The target is a DUF2188 domain-containing protein from Pseudoxanthomonas.

Target sequence: MQRVLFTVTAHERGWQLYEGEHGRFWFDDRAEALHTAAVIAANLHIQHGIRSAVIMDMAGREAVLVSRHG

Starting binder sequence: MARRRRRRIRRLLEEMTEEEQKEAKKQLKKALKELKKLAKKKKGSSKKFKKKIKSRISAAEQILNSSSSNFSISGLILFEMIVDAIKEIKKQ

A model of the two together, with the target as the first chain:
């Protein structure tokens, strides 16, 4: 099983949380997006033993590993 | 053990239908209301436990309040987190 990636991506007026390639949730605030991604990713690992990670994508310029679970 | 988890997670990775998403949101809202009620009534909980519950409530509220929400694995994980917290409170 591959690591499940949760990506928080900057857009013009907010932040999109991606689950893999799928845009799932929109947030006005980066901190809210990152917090939500972190809680989900951590609990995916805790509840199901699935490796996960949170990535912050700086509008295509760079990607930052925020956390890794497993 | 690992095979059951892998088969289960493959199901979770599949895209949910619109009807499945609606039902998941409904169930999450219901579970969240119950958790908030129980958390208000519960006394004597540790700081760590209270912080865990608060964090789970916050995440669920943020997703339910998102203007663009499309549940799949994230929604299911949050539902499980809320249900588990309810069970933990009732155990104490």
């Amino acid at each position: 099983m591959q690591r499940v990636l949760f990506t928080v991506t900057a857009h013009e007026r907010g932040w999109q949380l991606y689950e893999g390639e799928h845009g799932r949730f929109w947030f006005d605030d980066r901190a809210e997006a990152l917090h939500t991604a972190a809680v989900i990713a951590a609990n995916l690992h805790i509840q199901h033993g699935i490796r996960s990670a949170v990535i912050m994508d700086m509008a295509g310029r760079e990607a930052v590993l925020v956390s890794r679970h497993g | 053990m690992a095979r059951r988890r892998r088969r289960r997670i493959r199901r979770l990775l599949e895209e949910m239908t619109e009807e499945e998403q609606k039902e998941a949101k409904k169930q999450l809202k219901k579970a969240l209301k119950e958790l908030k009620k129980l958390a208000k009534k519960k006394k004597g909980s540790s700081k760590k436990f209270k912080k865990k519950i608060k964090s789970r409530i916050s995440a669920a509220e943020q997703i339910l309040n998102s203007s663009s929400s499309n549940f799949s694995i994230s929604g299911l994980i949050l539902f499980e987190m809320i249900v588990d917290a309810i069970k933990e409170i009732k155990k104490q």

All structures and binding outcomes here are computational predictions, and none has been measured.

Problem: With S69→R/N70→D in a binder loop, is binding to the target tightened or loosened?

Solution: Seemingly neither, according to the prediction. Two neutral side chains become charged, but the binder has no reliably modelled position on the target before or after. The starting design remains the parent, the best design so far, on which the next step builds.

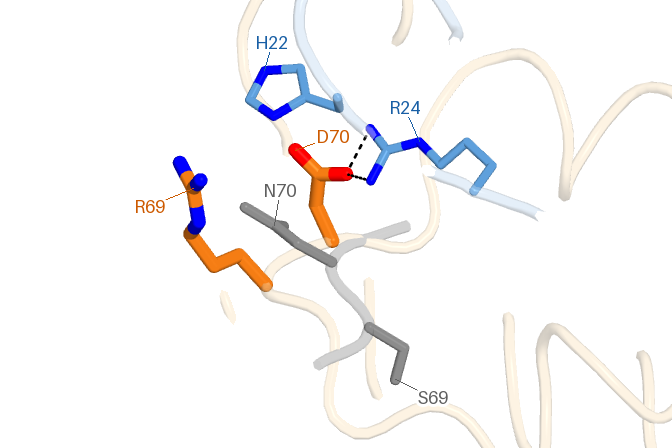
S69→R/N70→D near target H22 and R24, with old side chains gray, new ones orange and target residues blue. In every panel, a dashed line is a polar contact in that particular model; some don't hold up in repeat predictions, and the text doesn't count them.

Problem: Could A59→R/I73→L weaken the interaction with the target?

Solution: Unlikely; it is predicted to strengthen it greatly. A well-defined complex now emerges. In the binder's third helix, R59 lies against target F25 and F27, hydrogen-bonds to the W26 backbone and forms a salt bridge with E32. Arginine's long stem and charged tip suit this mix of rings and acid, beyond alanine's reach. In the fourth helix, L73 meets hydrophobic target residues V4 and L44. Either change could be responsible, and both enter the new parent.

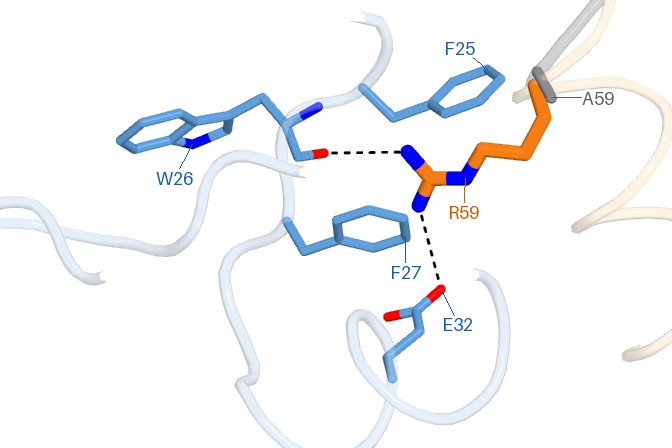
A59→R with target F25, W26, F27 and E32.

Problem: Sort I63→V/L78→G into one of three bins: stronger binder, weaker binder, or no change.

Solution: A much weaker binder is predicted. In the parent, I63 in the third helix and L78 in the fourth both rest on target F25, and L78 also reaches target I40. The variant has no dependable placement. Shortening both side chains probably uncovers this hydrophobic patch, and glycine may also destabilize the helix. The parent stays.

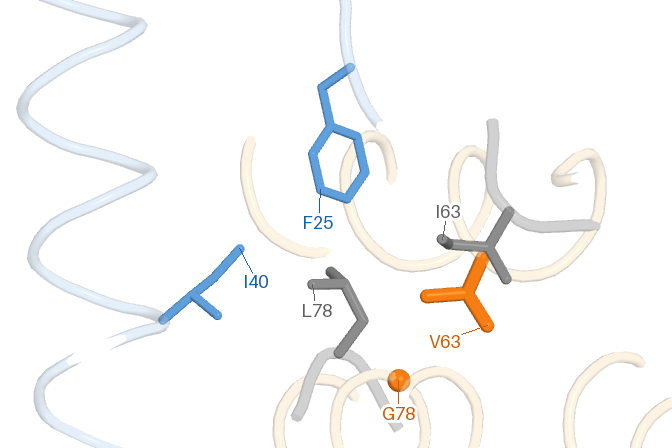
I63→V/L78→G with target F25 and I40.

Problem: What does Q62→V/I77→F do to the binder's affinity for the target?

Solution: It lowers predicted affinity sharply, leaving the binding mode uncertain. The parent's Q62, in the third helix, contacts target F25, while its I77, in the fourth, sits against I40, N43 and L44 of a target helix. Valine may be too short or phenylalanine too bulky. Neither is kept.

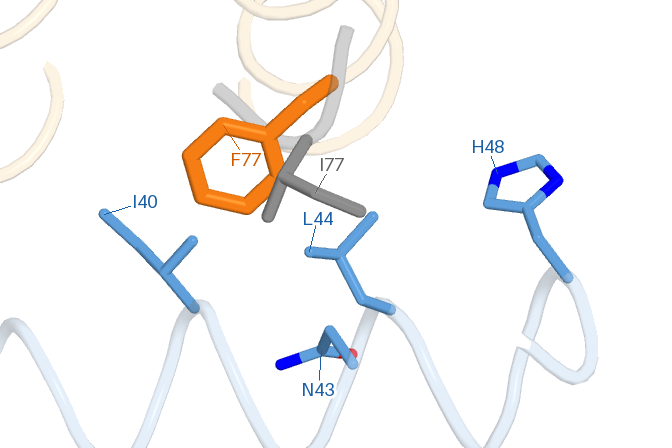
I77→F with target I40, N43, L44 and H48.

Problem: With R10→Y/S72→T, is binding tightened or loosened?

Solution: Greatly loosened, by the look of the model, which no longer settles on a complex. R10, in the binder's first helix, hydrogen-bonds to the backbone of target Q2, and the loop residue S72 grazes target E19 and R24. Losing that bond or crowding the loop could matter, though such sparse contacts hardly explain so large a drop. The parent stands.

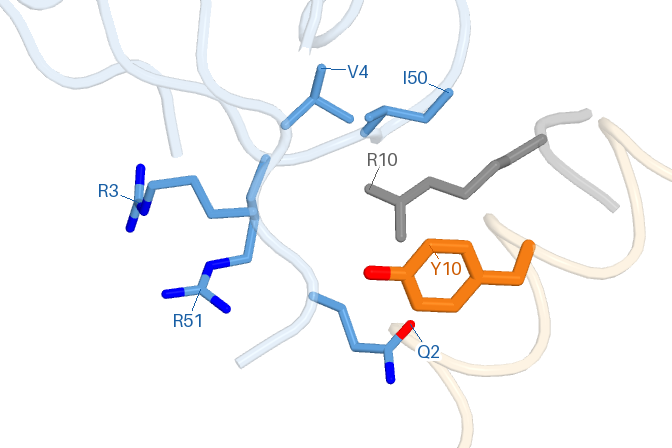
R10→Y with target Q2, R3, V4, I50 and R51.

Problem: Could L76→M/E80→R weaken the interaction?

Solution: Yes, it likely weakens it severely, with no clear docking predicted. Both original residues, in the fourth helix, lean on target H48, and E80 also hydrogen-bonds to it. Arginine cannot replace glutamate as a hydrogen-bond acceptor, and flexible methionine may fit less snugly than leucine. The pair is dropped.

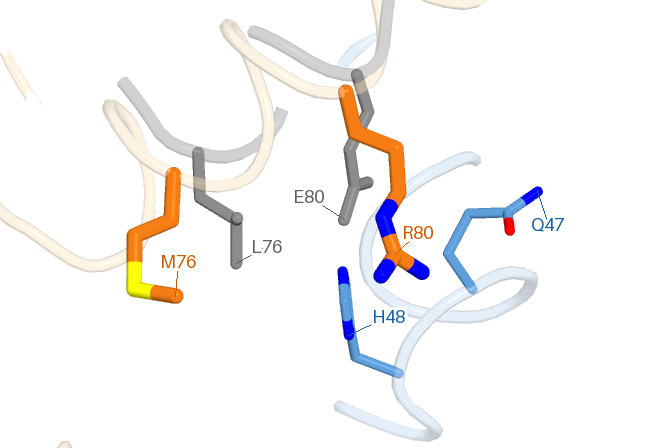
L76→M/E80→R with target Q47 and H48.

Problem: Is K48→E/M81→L a stronger binder, a weaker binder, or no change?

Solution: A stronger binder, as modelled. Binder position 48, in the third helix, makes no lasting target contact with either charge. In the fourth helix, M81 rests against target V39, whereas L81 only brushes V39 and N43. These contacts do not explain the gain, and neither change can be credited alone. Both join the parent.

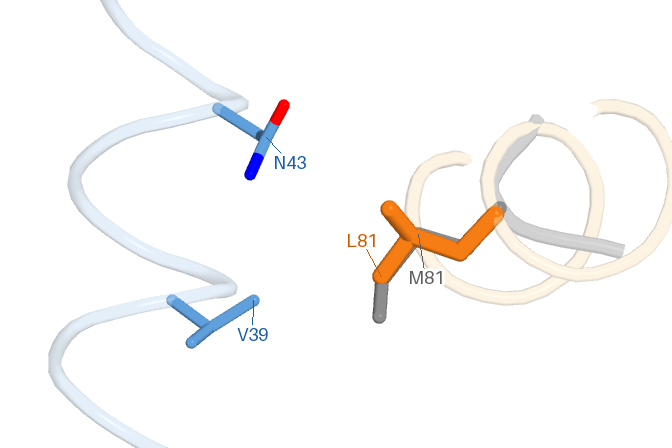
M81→L with target V39 and N43.

Problem: What does R59→N/L78→W do to affinity?

Solution: It lowers the computed affinity steeply, and the binder's placement becomes unreliable. The parent's R59 spans target F25, F27 and T36 and bonds to the W26 backbone, a reach asparagine probably cannot match. Tryptophan may also overfill the space where L78 meets target F25. The parent is retained.

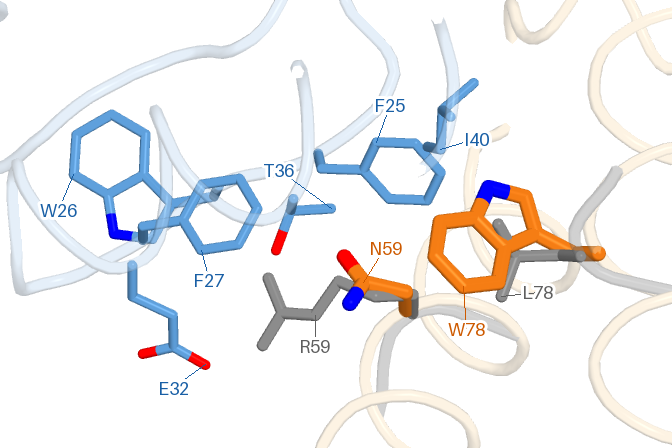
R59→N/L78→W with target F25, W26, F27, E32, T36 and I40.

Problem: With S55→N/L78→V, is binding tightened or loosened?

Solution: Much loosened, the prediction suggests, with no convincing complex. S55, in the third helix, only skims target E32 and T36, while L78 sits on target F25. Glycine, tryptophan and valine at binder position 78 have now all accompanied large losses. Leucine's size and shape may therefore matter, although each replacement comes with a second change. Nothing carries forward.

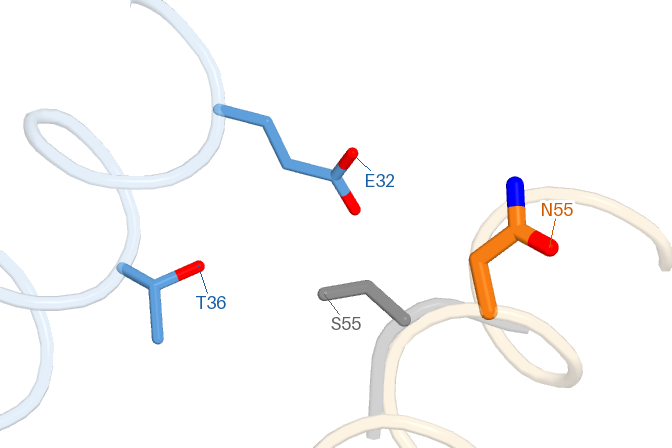
S55→N with target E32 and T36.

Problem: Could R10→L/I77→Y weaken the interaction?

Solution: Yes, it is expected to weaken it considerably. L10 gives up arginine's hydrogen bond to the target Q2 backbone and just grazes target V4. Y77 keeps contact with target I40 and N43 but loses L44. Elsewhere, binder I63 and S74 pick up target R24, while R59 loses target T36 and Q62 loses its bond to the target W26 backbone. The large ring may be shifting the whole binder. The parent stays.

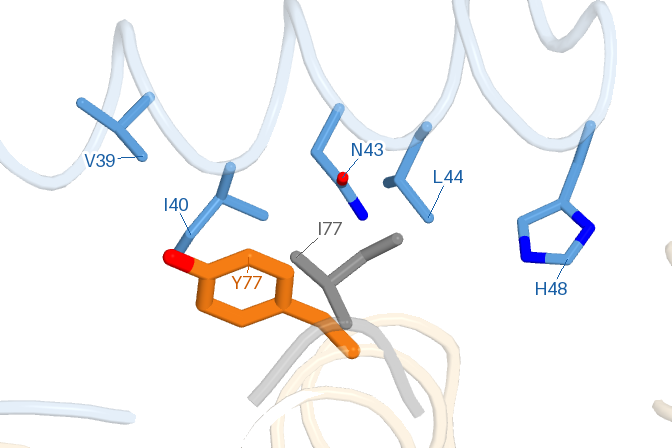
I77→Y with target V39, I40, N43, L44 and H48.

Problem: Sort Q62→V/S74→Q into a bin: stronger, weaker, or no change.

Solution: Far weaker in the model, with no trustworthy binding position. The parent's Q62 touches target F25 and hydrogen-bonds to the W26 backbone, which valine's side chain cannot do. S74, in the fourth helix, bonds to target E19 through both backbone and side chain while nestling against F25. Glutamine may be too long for that arrangement. Both changes are discarded.

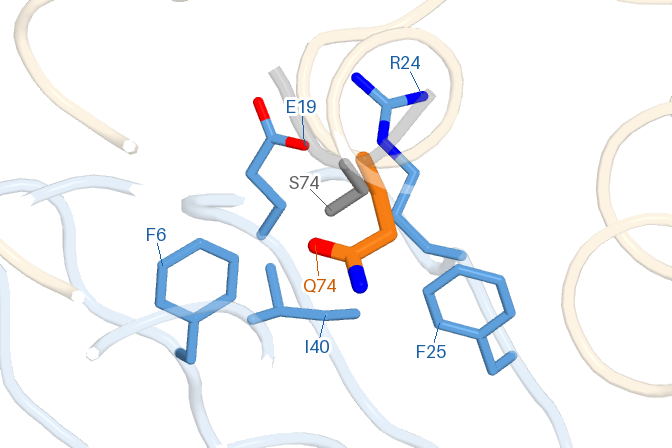
S74→Q with target F6, E19, R24, F25 and I40.

Problem: What does R7→V do to affinity?

Solution: It lowers predicted affinity. Both arginine and valine at this first-helix position contact target M1, but the variant loses the contact between binder L73 and target V4. Since the change is made alone, arginine is evidently preferred to valine, perhaps because its length or charge helps seat the binder. R7 is kept.

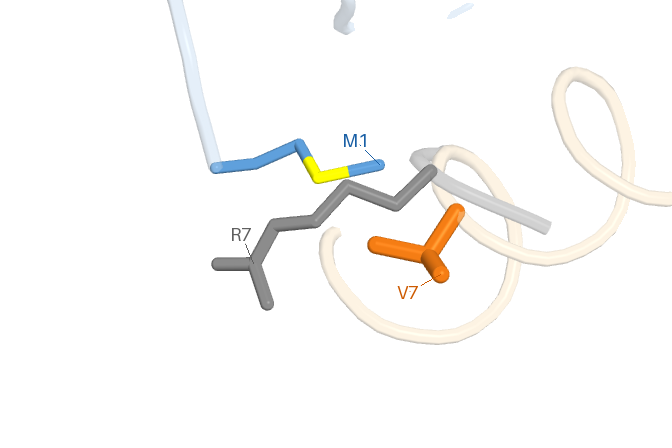
R7→V with target M1.

Problem: With R59→S/S74→E, is binding tightened or loosened?

Solution: Strongly loosened, by the look of the prediction, and the complex becomes ill-defined. Serine is too short to reproduce R59's contacts along the target strand from F25 to F27. Glutamate at binder position 74 would put a negative charge beside target E19, where serine donates a hydrogen bond. Either could account for the loss, and the parent stands.

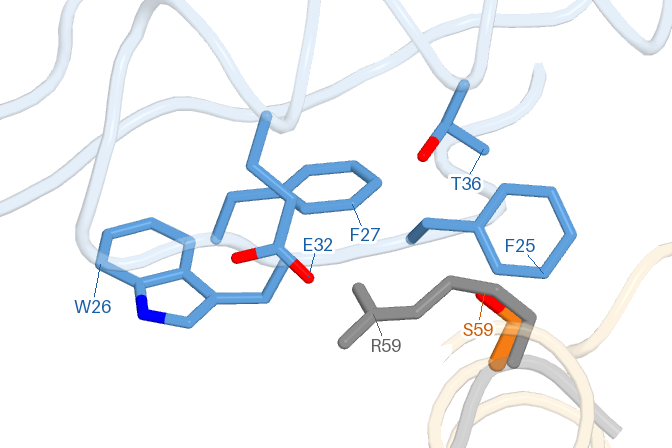
R59→S with target F25, W26, F27, E32 and T36.

Problem: Could R7→F/I77→R weaken the interaction?

Solution: Yes, a severe weakening is predicted, with no settled placement. The parent's R7 touches target M1, and its I77 lies against target I40, N43 and L44. Arginine at 77 would push a long, charged group into a largely hydrophobic site, and losing R7 may add to the cost. Neither change is adopted.

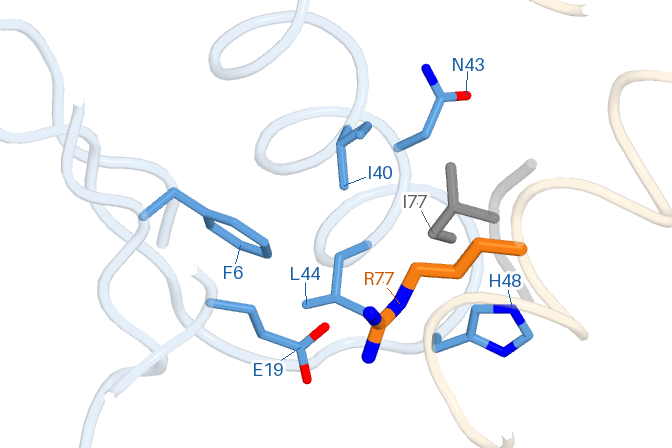
I77→R with target F6, E19, I40, N43, L44 and H48.

Problem: Does I77→S belong under stronger binder, weaker binder, or no change?

Solution: A much stronger binder is predicted. Serine keeps isoleucine's contacts with target I40 and L44 and adds hydrogen bonds to the I40 backbone and to N43. Elsewhere, binder S55 gains a bond to target E32, and binder S72 gains bonds to target E19 and R24, although R59 loses target T36 and L73 loses target V4. A small hydroxyl-bearing side chain probably lets the helices sit closer, consistent with the losses in variants carrying phenylalanine, tyrosine or arginine here. This becomes the parent.

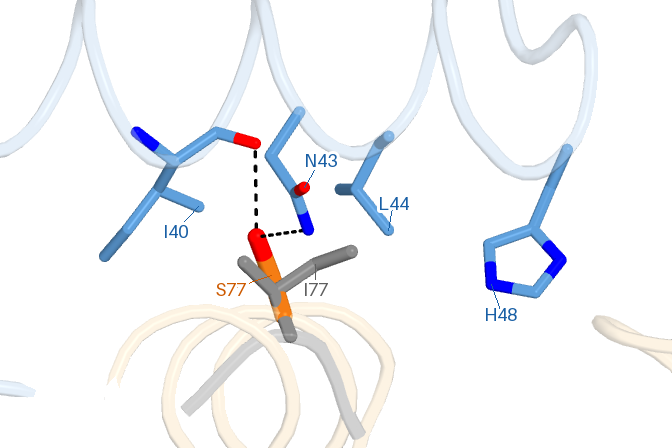
I77→S with target I40, N43, L44 and H48.

Problem: What does R6→Q/R10→E do to affinity?

Solution: It lowers modelled affinity drastically, leaving no credible docking. In the parent's first helix, R6 lightly touches target G49, I50 and R51, and R10 brushes target Q2 and V4. Such faint contacts explain little, though the loss of positive charge may matter. Both arginines stay.

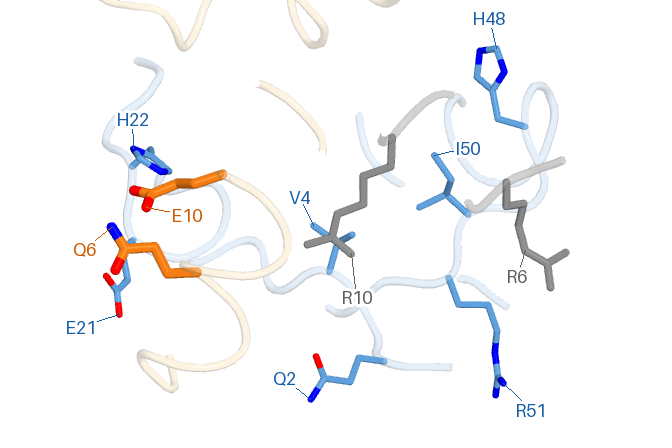
R6→Q/R10→E with target Q2, V4, E21, H22, H48, I50 and R51.

Problem: With R56→G/L73→R, is binding tightened or loosened?

Solution: Markedly loosened, as computed, with the binder's position unresolved. R56 makes only glancing contact with target V39, but glycine could destabilize the third helix. L73 fits against target L44 and I50, hydrophobic partners poorly suited to arginine's charge. The parent is unchanged.

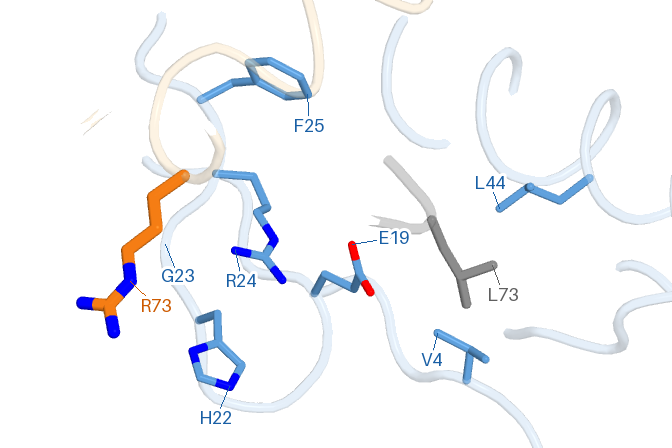
L73→R with target V4, E19, H22, G23, R24, F25 and L44.

The best design overall carries K48→E/A59→R/I73→L/I77→S/M81→L. It is predicted to bind far better than the starting design, through a confidently modelled interface.

Final binder sequence: MARRRRRRIRRLLEEMTEEEQKEAKKQLKKALKELKKLAKKKKGSSKEFKKKIKSRISRAEQILNSSSSNFSLSGLSLFELIVDAIKEIKKQ

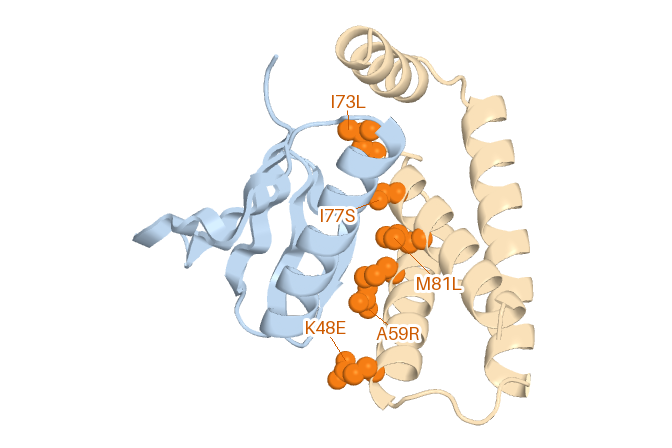
The final complex, with the target pale blue, the binder pale orange and side chains that differ from the start as orange spheres.

The predictions favor a binder that covers both the target strand around F25 and the target helix from V39 to H48. On the strand side, binder I63 and L78 supply medium-sized hydrophobic groups for target F25. The long side chains of binder R59 and Q62 also cover that ring, with R59 pairing with target E32 and Q62 bonding to the target W26 backbone. Small serines at binder positions 55, 72 and 74 provide hydrogen bonds, the first to target E32 and the others to target E19.

On the helix side, the predictions favor binder leucines at 73, 76 and 81 for hydrophobic contact, and glutamate at 80 to bond with target N43 and H48. The clearest single preference is serine at binder position 77, against target I40, N43 and L44.

They argue against bulk at binder position 77, shortening 59 or 62, resizing 78, enlarging 74, placing positive charge at 73 or 80, and removing the first-helix arginines at 6, 7 and 10. Apart from R7→V and I77→S, the evidence comes from paired changes, so most of these preferences remain inferences.